Engineer: The site is on an archaeal DUF2110 family protein, possibly a single domain of it. A helical surface mixes hydrophobic side chains with arginines and aspartates, next to a largely nonpolar strand. How does an antibody Fv cover the greasy parts while satisfying the charges?

The target sequence is MTSNQYVAIAWEGSREESLPLQAILRTEGYVFTVEENEDFISIEVQIENESIRQLRDDVDALLVHFSSLED

The starting Fv is VH: EVQLVQSGAEVKKPGASVKVSCKASGYTFTPDFFYWVRQAPGQGLEWIGEIFPQGGITNFNEKFKSRATLTVDTSTSTAYLELSSLRSEDTAVYYCARGVGLAYWGQGTLVTVSS VL: DIQMTQSPSSLSASVGDRVTITCKASQNIGSRLAWFQQKPGKAPKGLIYSASTLHSGVPSRFSGSGSGTDFTLTISSLQPEDFATYYCQQSDSDSLTFGQGTKVEIK

The predicted pose of the binder on its target:
């Protein structure tokens, strides 16, 4: 049995860009933190993995969400 | 646009090691896995392993696990594959890849192992 | 490891033909299947992920279908630039495995 570890994926952008991302992250059940800085929003998404396949799936799913926001 | 640029061709003798680099650029966001795949002359594609930059989580094809080392320099977005105890059957083009469904591939690095 | 078997190993077809390549997994992999195109002397290029989703910039004559164990790549109207070897690849296990490839020759 391996100990669970988390992997963090960082995003930075404007408040306007961050709002639809935050909504998706909440709806999909991701664990994330939001930090507001002077000129940008910093978001860190935490993914806990028990297997590499699951980590791969979670990373891929998040990347698909990010690309959908660019449309 | 994501681009993966690999180091140049290598010629090695049996028993030596080789280290291939893969520099990623064009990301405006997030680390992703680096995947390593090789292709011997006239053969198909063979997965070697993968690494996630943060935390250095790795996973290997069992065939290579004892001889392969994967690392990432996150400050330069550069992944490295090191393969030791080279044999003639390790002669191949070595590719790095990234993205959903391995969307993006480097140009490949020819490693020739000959006496 | 999950074995991926492609059929046929090679084929010859004319420009304009409908080409179908199959890929069979040794166990149920859901839809965790990708397709790649590789032209001679070039790196592979991703065509399809999740069995049926085209990557951006891939011509619409390419399509993927299937789930479970049986998957198909279809080229609806073969073009001269489609001369290449095609690979399927599963991602349902910790190990990634590729099919052996299907060489498409234009004649």
């Amino acid at each position: 049995m391996t100990s669970n570890q988390y992997v963090a994926i960082a995003w930075e952008g404007s408040r306007e860009e961050s709002l639809p991302l935050q909504a998706i992250l909440r709806t999909e059940g991701y664990v994330f933190t939001v930090e507001e800085n002077e000129d940008f929003i910093s978001i860190e998404v935490q993914i806990e993995n028990e297997s590499i396949r699951q980590l791969r799936d979670d990373v891929d799913a998040l990347l698909v969400h990010f690309s959908s926001l660019e449309d | 646009e994501v681009q993966l640029v690999q180091s140049g061709a290598e010629v090695k003798k049996p028993g030596a090691s080789v280290k291939v680099s893969c520099k990623a650029s064009g990301y405006t966001f997030t680390p992703d896995f680096f995947y390593w795949v090789r292709q011997a002359p006239g053969q198909g594609l063979e997965w070697i392993g993968e690494i996630f930059p943060q935390g250095g989580i790795t996973n290997f094809n069992e065939k290579f696990k004892s001889r392969a080392t994967l690392t990432v320099d996150t400050s330069t977005s550069t992944a490295y594959l090191e393969l030791s105890s080279l044999r003639s059957e390790d002669t191949a083009v070595y590719y790095c890849a990234r993205g959903v469904g391995l969307a993006y591939w480097g140009q490949g690095t020819l490693v020739t192992v000959s006496s | 490891d999950i074995q991926m078997t492609q059929s046929p190993s090679s084929l010859s077809a004319s420009v304009g033909d409908r080409v179908t390549i199959t890929c069979k997994a040794s166990q149920n992999i859901g839809s965790r299947l990708a397709w790649f195109q590789q032209k001679p002397g070039k790196a592979p290029k991703g065509l399809i992920y999740s069995a049926s989703t085209l990557h951006s910039g891939v011509p619409s004559r390419f399509s993927g279908s299937g789930s479970g164990t049986d998957f198909t790549l279809t080229i609806s109207s073969l073009q001269p630039e489609d001369f290449a070897t095609y690979y399927c690849q599963q991602s349902d296990s910790d190990s990634l495995t590729f099919g052996q490839g299907t060489k498409v020759e234009i004649k």

Analyst: Every structure and binding outcome here is a computer prediction, not a measurement. Numbering is sequential along each chain. At the start, VH covers the target's hydrophobic residues, including Val7, Ile9, Leu55, Val59 and Leu63. Target Arg56 forms a salt bridge with VH Glu50 and hydrogen bonds with the backbone of VL CDR-L3.

Engineer: VH Phe52, in CDR-H2, rests against target Val7 and Val59. How does p.Phe52Leu affect the bound state?

Analyst: It is predicted to be stabilised, and this mutant becomes the current lead. Leu52 keeps Val7 and trades Val59 for Leu55, so a branched side chain may fit this aliphatic patch better. VH Asp32 also stops crowding the like-charged target Asp60, although VH Thr30 loses target Phe66 and VL Asp94 loses a hydrogen bond to target Arg53.

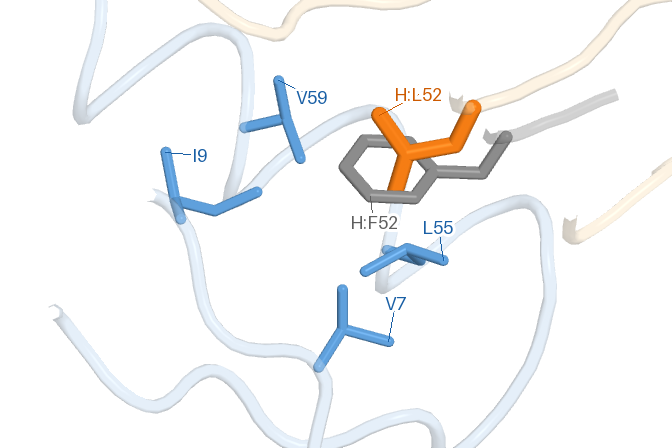
VH p.Phe52Leu beside target Val7, Ile9, Leu55 and Val59, with the old side chain gray, the new one orange and target residues blue. Only one of the repeated predictions is pictured each time, with dashes for its possible hydrogen bonds; the discussion ignores those that don't recur across predictions.

Engineer: VH Asp32, in CDR-H1, touches target Leu63. Would binding suffer with p.Asp32Ser?

Analyst: No, predicted binding holds steady, so the lead stays. Serine touches Leu63 too, suggesting that the charge is dispensable.

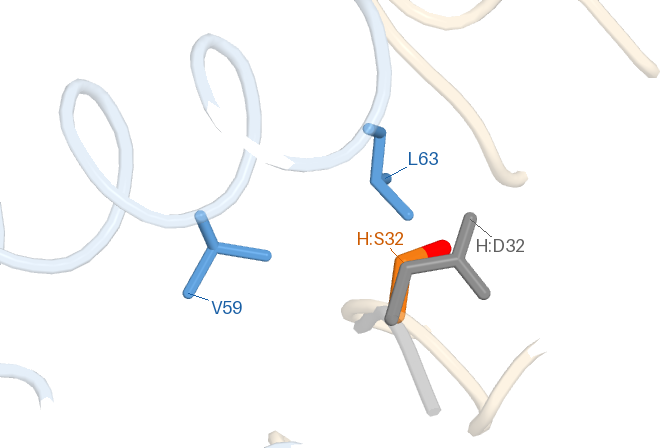
VH p.Asp32Ser with target Val59 and Leu63.

Engineer: VH Phe29 grazes target Ala10, and VH Ile57 lies against Val7 and Leu55. Does p.Phe29Val/p.Ile57Asn improve on the current lead?

Analyst: No, predicted binding declines, and both are dropped. Val29 still grazes Ala10, while Asn57 keeps Leu55 but loses Val7. A polar amide may cover this patch poorly, though either mutation could be responsible.

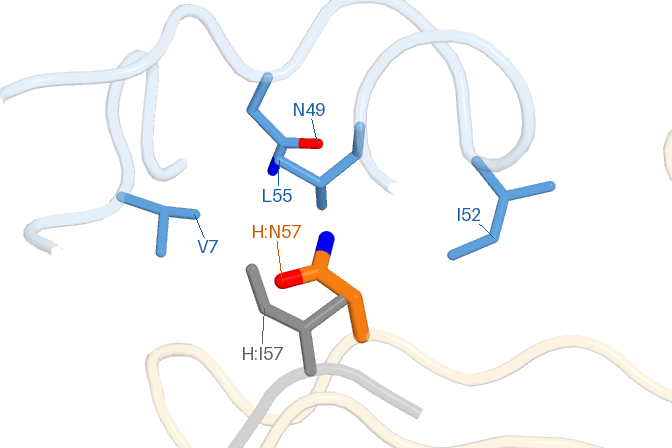
VH p.Ile57Asn near target Val7, Asn49, Ile52 and Leu55.

Engineer: VH Gln54 contacts target Val7 and Ala8, and VH Val100, in CDR-H3, contacts Asp60, Leu63 and Val64. What does p.Gln54Leu/p.Val100Lys do to the bound state?

Analyst: The model has it destabilised, so neither is kept. Leu54 shifts along the strand to Ala8, Ile9 and Ala10. Lys100 retains only Asp60, without a salt bridge, and VH Tyr35 loses target Arg56. Giving up hydrophobic contact at position 100 is a plausible cost, but the pair cannot be separated.

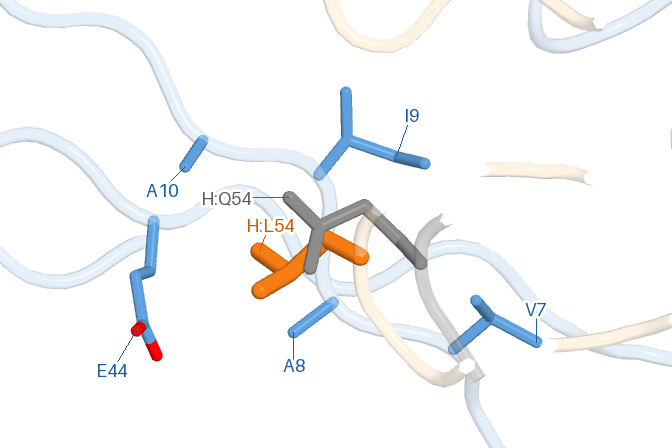
VH p.Gln54Leu with target Val7, Ala8, Ile9, Ala10 and Glu44.

Engineer: VH Phe33 sits against target Ile52, Leu55, Arg56 and Val59. Would p.Phe33Asp hurt binding?

Analyst: Yes, predicted binding suffers badly, and the mutant is discarded. There is no reliable pose from which to read new contacts. Presumably a short carboxylate cannot replace a ring among these hydrophobic side chains, even with an arginine nearby.

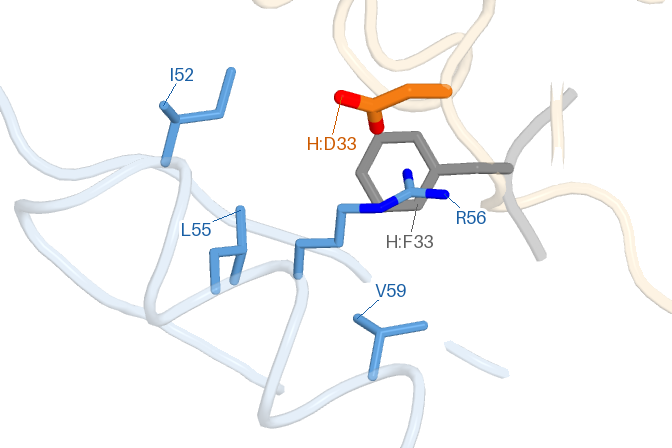
VH p.Phe33Asp with target Ile52, Leu55, Arg56 and Val59.

Engineer: VL Arg32, in CDR-L1, forms a salt bridge with target Asp57 but also presses against the like-charged Arg53. Is binding better with p.Arg32Gln?

Analyst: No, it is computed to be on a par, and Arg32 stays. Glutamine hydrogen bonds to Asp57, and VL Asp94 regains its bond to the Arg53 backbone. Losing both an attraction and a repulsion may roughly cancel out.

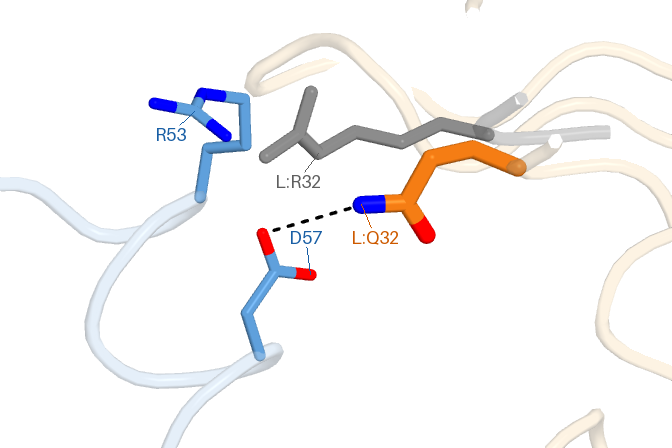
VL p.Arg32Gln with target Arg53 and Asp57.

Engineer: VH Gly101 brushes target Asp60, and VL Asp92 forms a salt bridge with Arg53. How does the bound state respond to VH p.Gly101Ser/VL p.Asp92Glu?

Analyst: It is essentially unaltered in the prediction, so neither carries forward. Ser101 adds a backbone hydrogen bond with Asp60, and Glu92 preserves the salt bridge. Either acid seems able to reach Arg53.

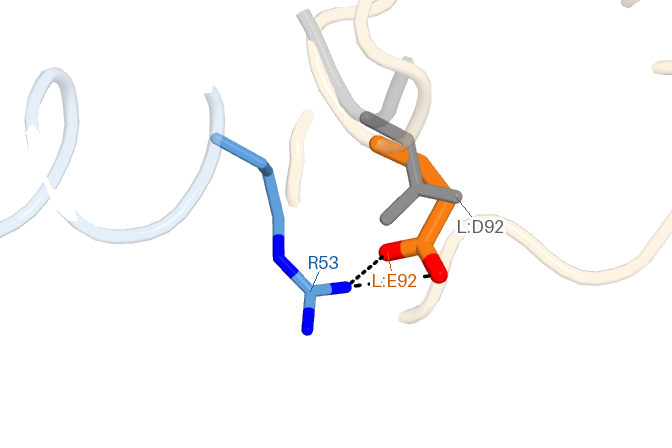
VL p.Asp92Glu with target Arg53.

Engineer: VL Asp94 touches target Ile52 and hydrogen bonds to Arg56 through its backbone. Would p.Asp94Ala weaken binding?

Analyst: No, binding is expected to hold steady, leaving the lead unchanged. Alanine loses Ile52 but keeps the Arg56 bond, which needs no particular side chain.

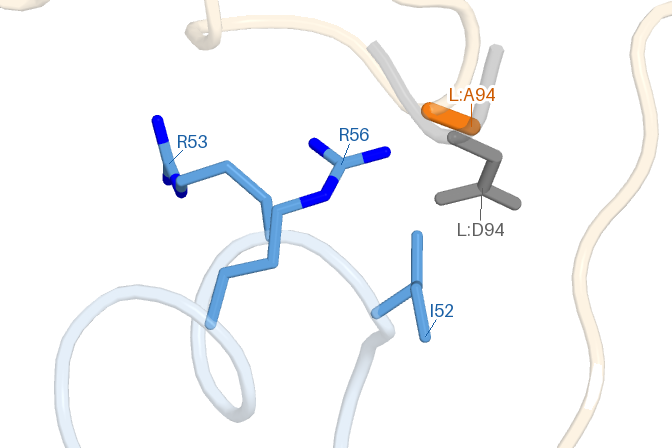
VL p.Asp94Ala with target Ile52, Arg53 and Arg56.

Engineer: From that same VL Asp94, against target Ile52 and Arg56, does p.Asp94Phe beat the current lead?

Analyst: No, predicted binding falls sharply, and Asp94 stays. The backbone bond survives, but the Ile52 contact goes and VH Tyr35 loses target Arg56. Since alanine also loses Ile52 and is tolerated, the likelier problem is bulk disturbing the arrangement around Arg56.

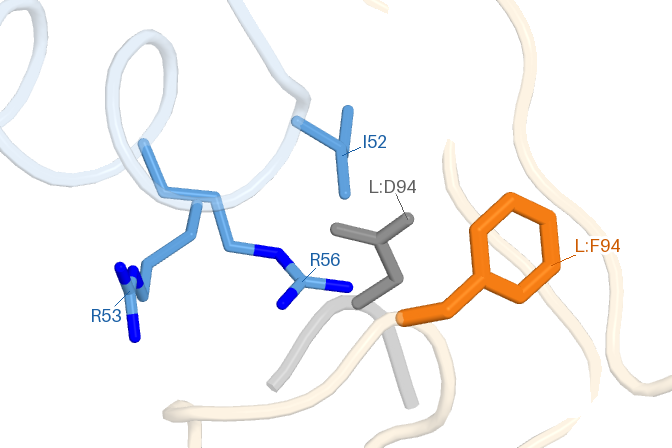
VL p.Asp94Phe with target Ile52, Arg53 and Arg56.

Engineer: VH Phe29 has its light touch on target Ala10, and the backbone of VL Ser93 bonds to Arg56. What is the effect of VH p.Phe29Leu/VL p.Ser93Asp on the bound state?

Analyst: It is modelled as about the same, and neither is adopted. Leu29 still only skims Ala10. Asp93 keeps the backbone bond but gains no salt bridge, so its charge apparently goes unused.

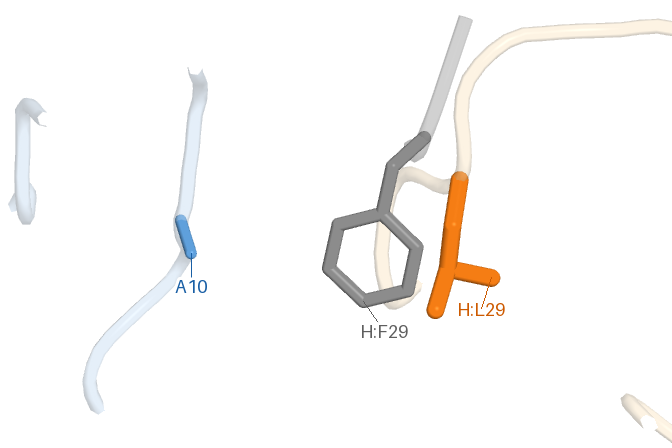
VH p.Phe29Leu with target Ala10.

Engineer: VH Pro31, in CDR-H1, contacts target Ile9. Would binding suffer with p.Pro31Ile?

Analyst: No, it is predicted to stay level, and the lead stands. Isoleucine reaches Leu63 as well as Ile9, but VH Asp32 moves back near target Asp60, which may offset the extra contact.

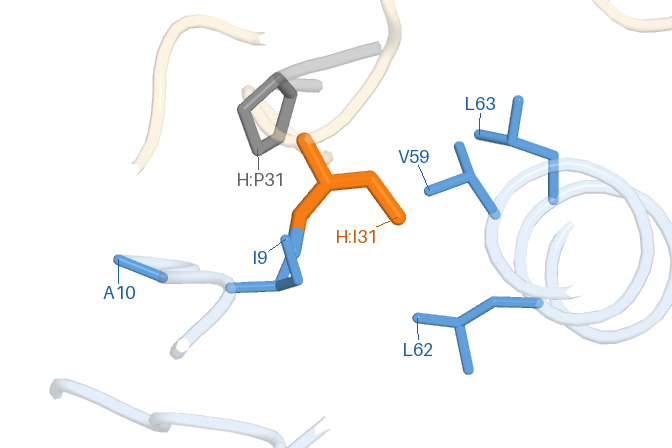
VH p.Pro31Ile with target Ile9, Ala10, Val59, Leu62 and Leu63.

Engineer: Starting again from VH Pro31 on target Ile9, does p.Pro31Phe improve binding?

Analyst: Yes, predicted binding improves greatly, making this the current lead. Phe31 contacts Ile9, Val59, Leu62, Leu63 and Phe66. The ring probably fills a hydrophobic groove between strand and helix that proline and isoleucine cannot span. VH Phe29 also gains target Leu21, and VL Asp94 bonds to the Arg53 backbone again.

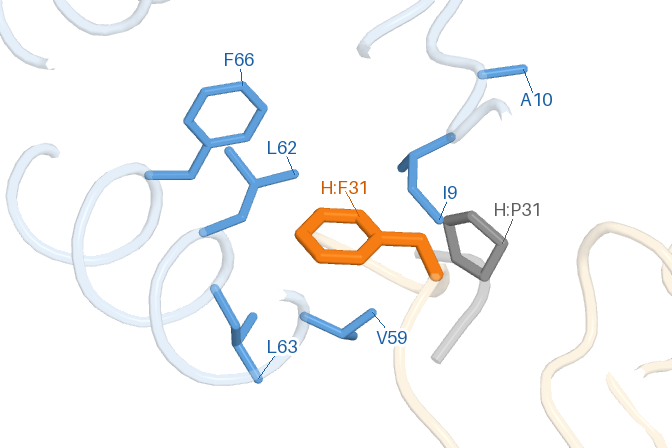
VH p.Pro31Phe with target Ile9, Ala10, Val59, Leu62, Leu63 and Phe66.

Engineer: VH Gly55, in CDR-H2, and VH Ala103, in CDR-H3, make no consistent contact with the target. How does p.Gly55Ser/p.Ala103Lys affect the bound state?

Analyst: It is computed to be stabilised, and both join the current lead. Ser55 only grazes target Val7, and Lys103 has no consistent contact. VH Gln54 exchanges target Ile9 for Ala10 and hydrogen bonds to its backbone, while VL Asp92 adds a backbone bond with Arg53. The effect may be indirect, through loop positioning, and neither mutation can be credited alone.

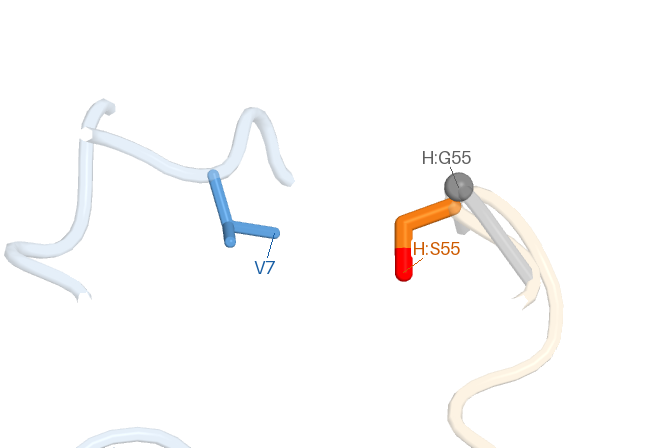
VH p.Gly55Ser with target Val7.

Engineer: VH Gly101 still brushes target Asp60. Would p.Gly101Ser on its own harm binding?

Analyst: No, predicted binding holds, and glycine stays. The backbone hydrogen bond with Asp60 appears again, perhaps only replacing one made to water.

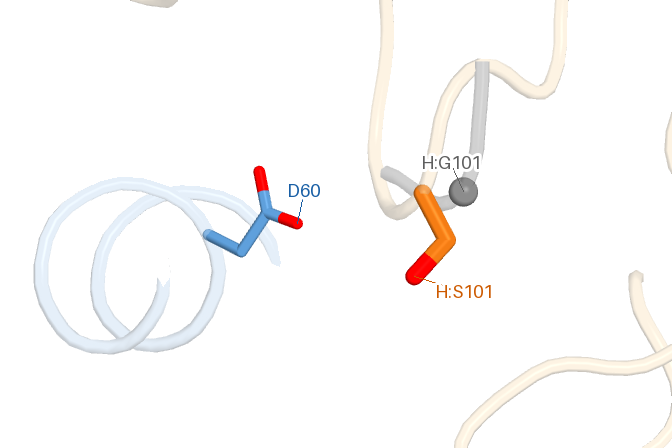
VH p.Gly101Ser with target Asp60.

Engineer: VH Asp32 still touches target Leu63. Does p.Asp32Leu bind better than the current lead?

Analyst: No, predicted binding declines, so it is set aside. Leucine touches Leu63, but VH Val100 loses that residue and VH Gln54 no longer packs against target Ala10. Serine is tolerated in an earlier lead, so added bulk displacing neighbours is a likelier cause than lost charge.

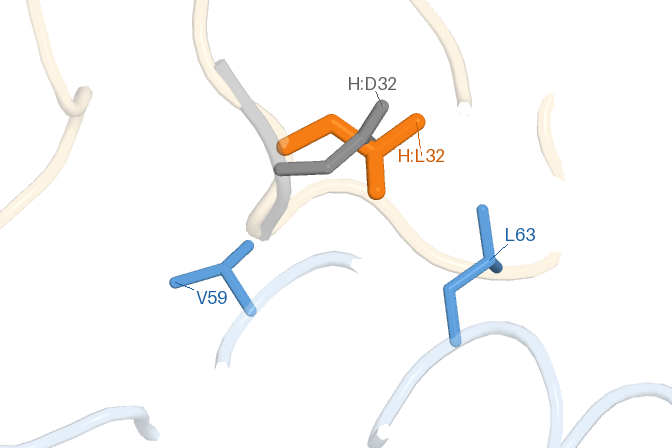
VH p.Asp32Leu with target Val59 and Leu63.

Engineer: VL Ser91 hydrogen bonds to target Arg56 through its backbone. What does p.Ser91Thr do to the bound state?

Analyst: It is predicted to be much the same, and serine stays. Threonine keeps the bond, and its extra methyl finds no new contact.

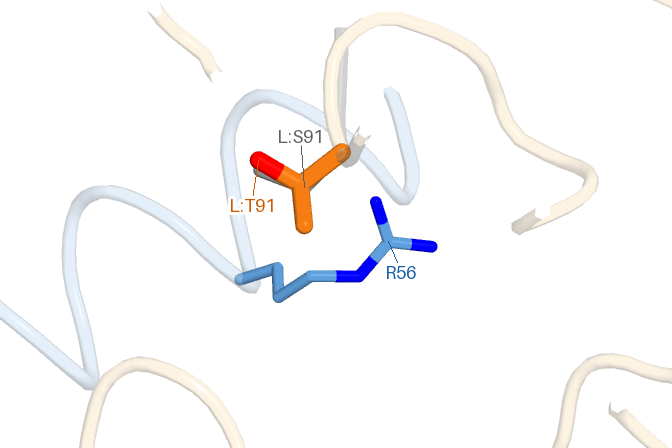
VL p.Ser91Thr with target Arg56.

Engineer: Which design is best overall?

Analyst: The one carrying VH p.Pro31Phe/p.Phe52Leu/p.Gly55Ser/p.Ala103Lys, with VL unchanged. It is predicted to bind far better than the start, with a confidently modelled interface.

Its sequence is VH: EVQLVQSGAEVKKPGASVKVSCKASGYTFTFDFFYWVRQAPGQGLEWIGEILPQSGITNFNEKFKSRATLTVDTSTSTAYLELSSLRSEDTAVYYCARGVGLKYWGQGTLVTVSS VL: DIQMTQSPSSLSASVGDRVTITCKASQNIGSRLAWFQQKPGKAPKGLIYSASTLHSGVPSRFSGSGSGTDFTLTISSLQPEDFATYYCQQSDSDSLTFGQGTKVEIK

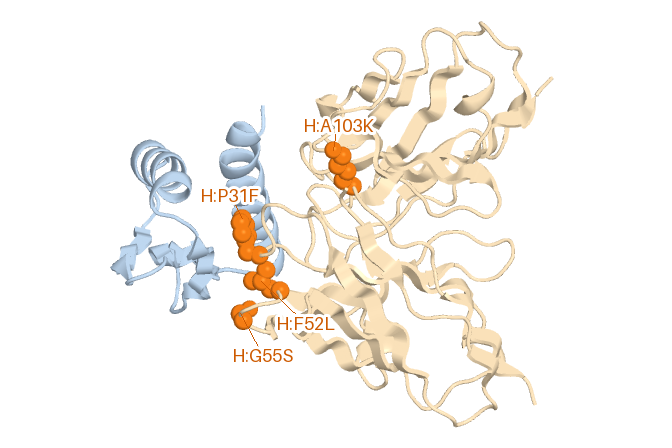
The final complex, with the target pale blue, the binder pale orange and side chains that differ from the start as orange spheres.

Engineer: So what does this target want from a binder?

Analyst: The predictions favour hydrophobic side chains fitted to the surface between helix and strand. That means an aromatic ring at VH 31, reaching from target Ile9 to Phe66, another at VH 33 over Leu55, Arg56 and Val59, and leucine at VH 52. VH Ile57 and Val100 are best left nonpolar, though that evidence comes from double mutants. VH Phe29 ends up against target Trp11, Leu21, Leu63 and Phe66, and VH Ser55 and Lys103 are supported only as a pair.

On the polar side, the favoured design surrounds target Arg56 with VH Glu50, VH Tyr35 and the backbone of VL 91, 93 and 94, while an acid at VL 92 pairs with Arg53. Modest side-chain swaps in that VL loop change little. The predictions argue against an acid at VH 33, and against bulky hydrophobic residues at VL 94 or VH 32, where small side chains suffice.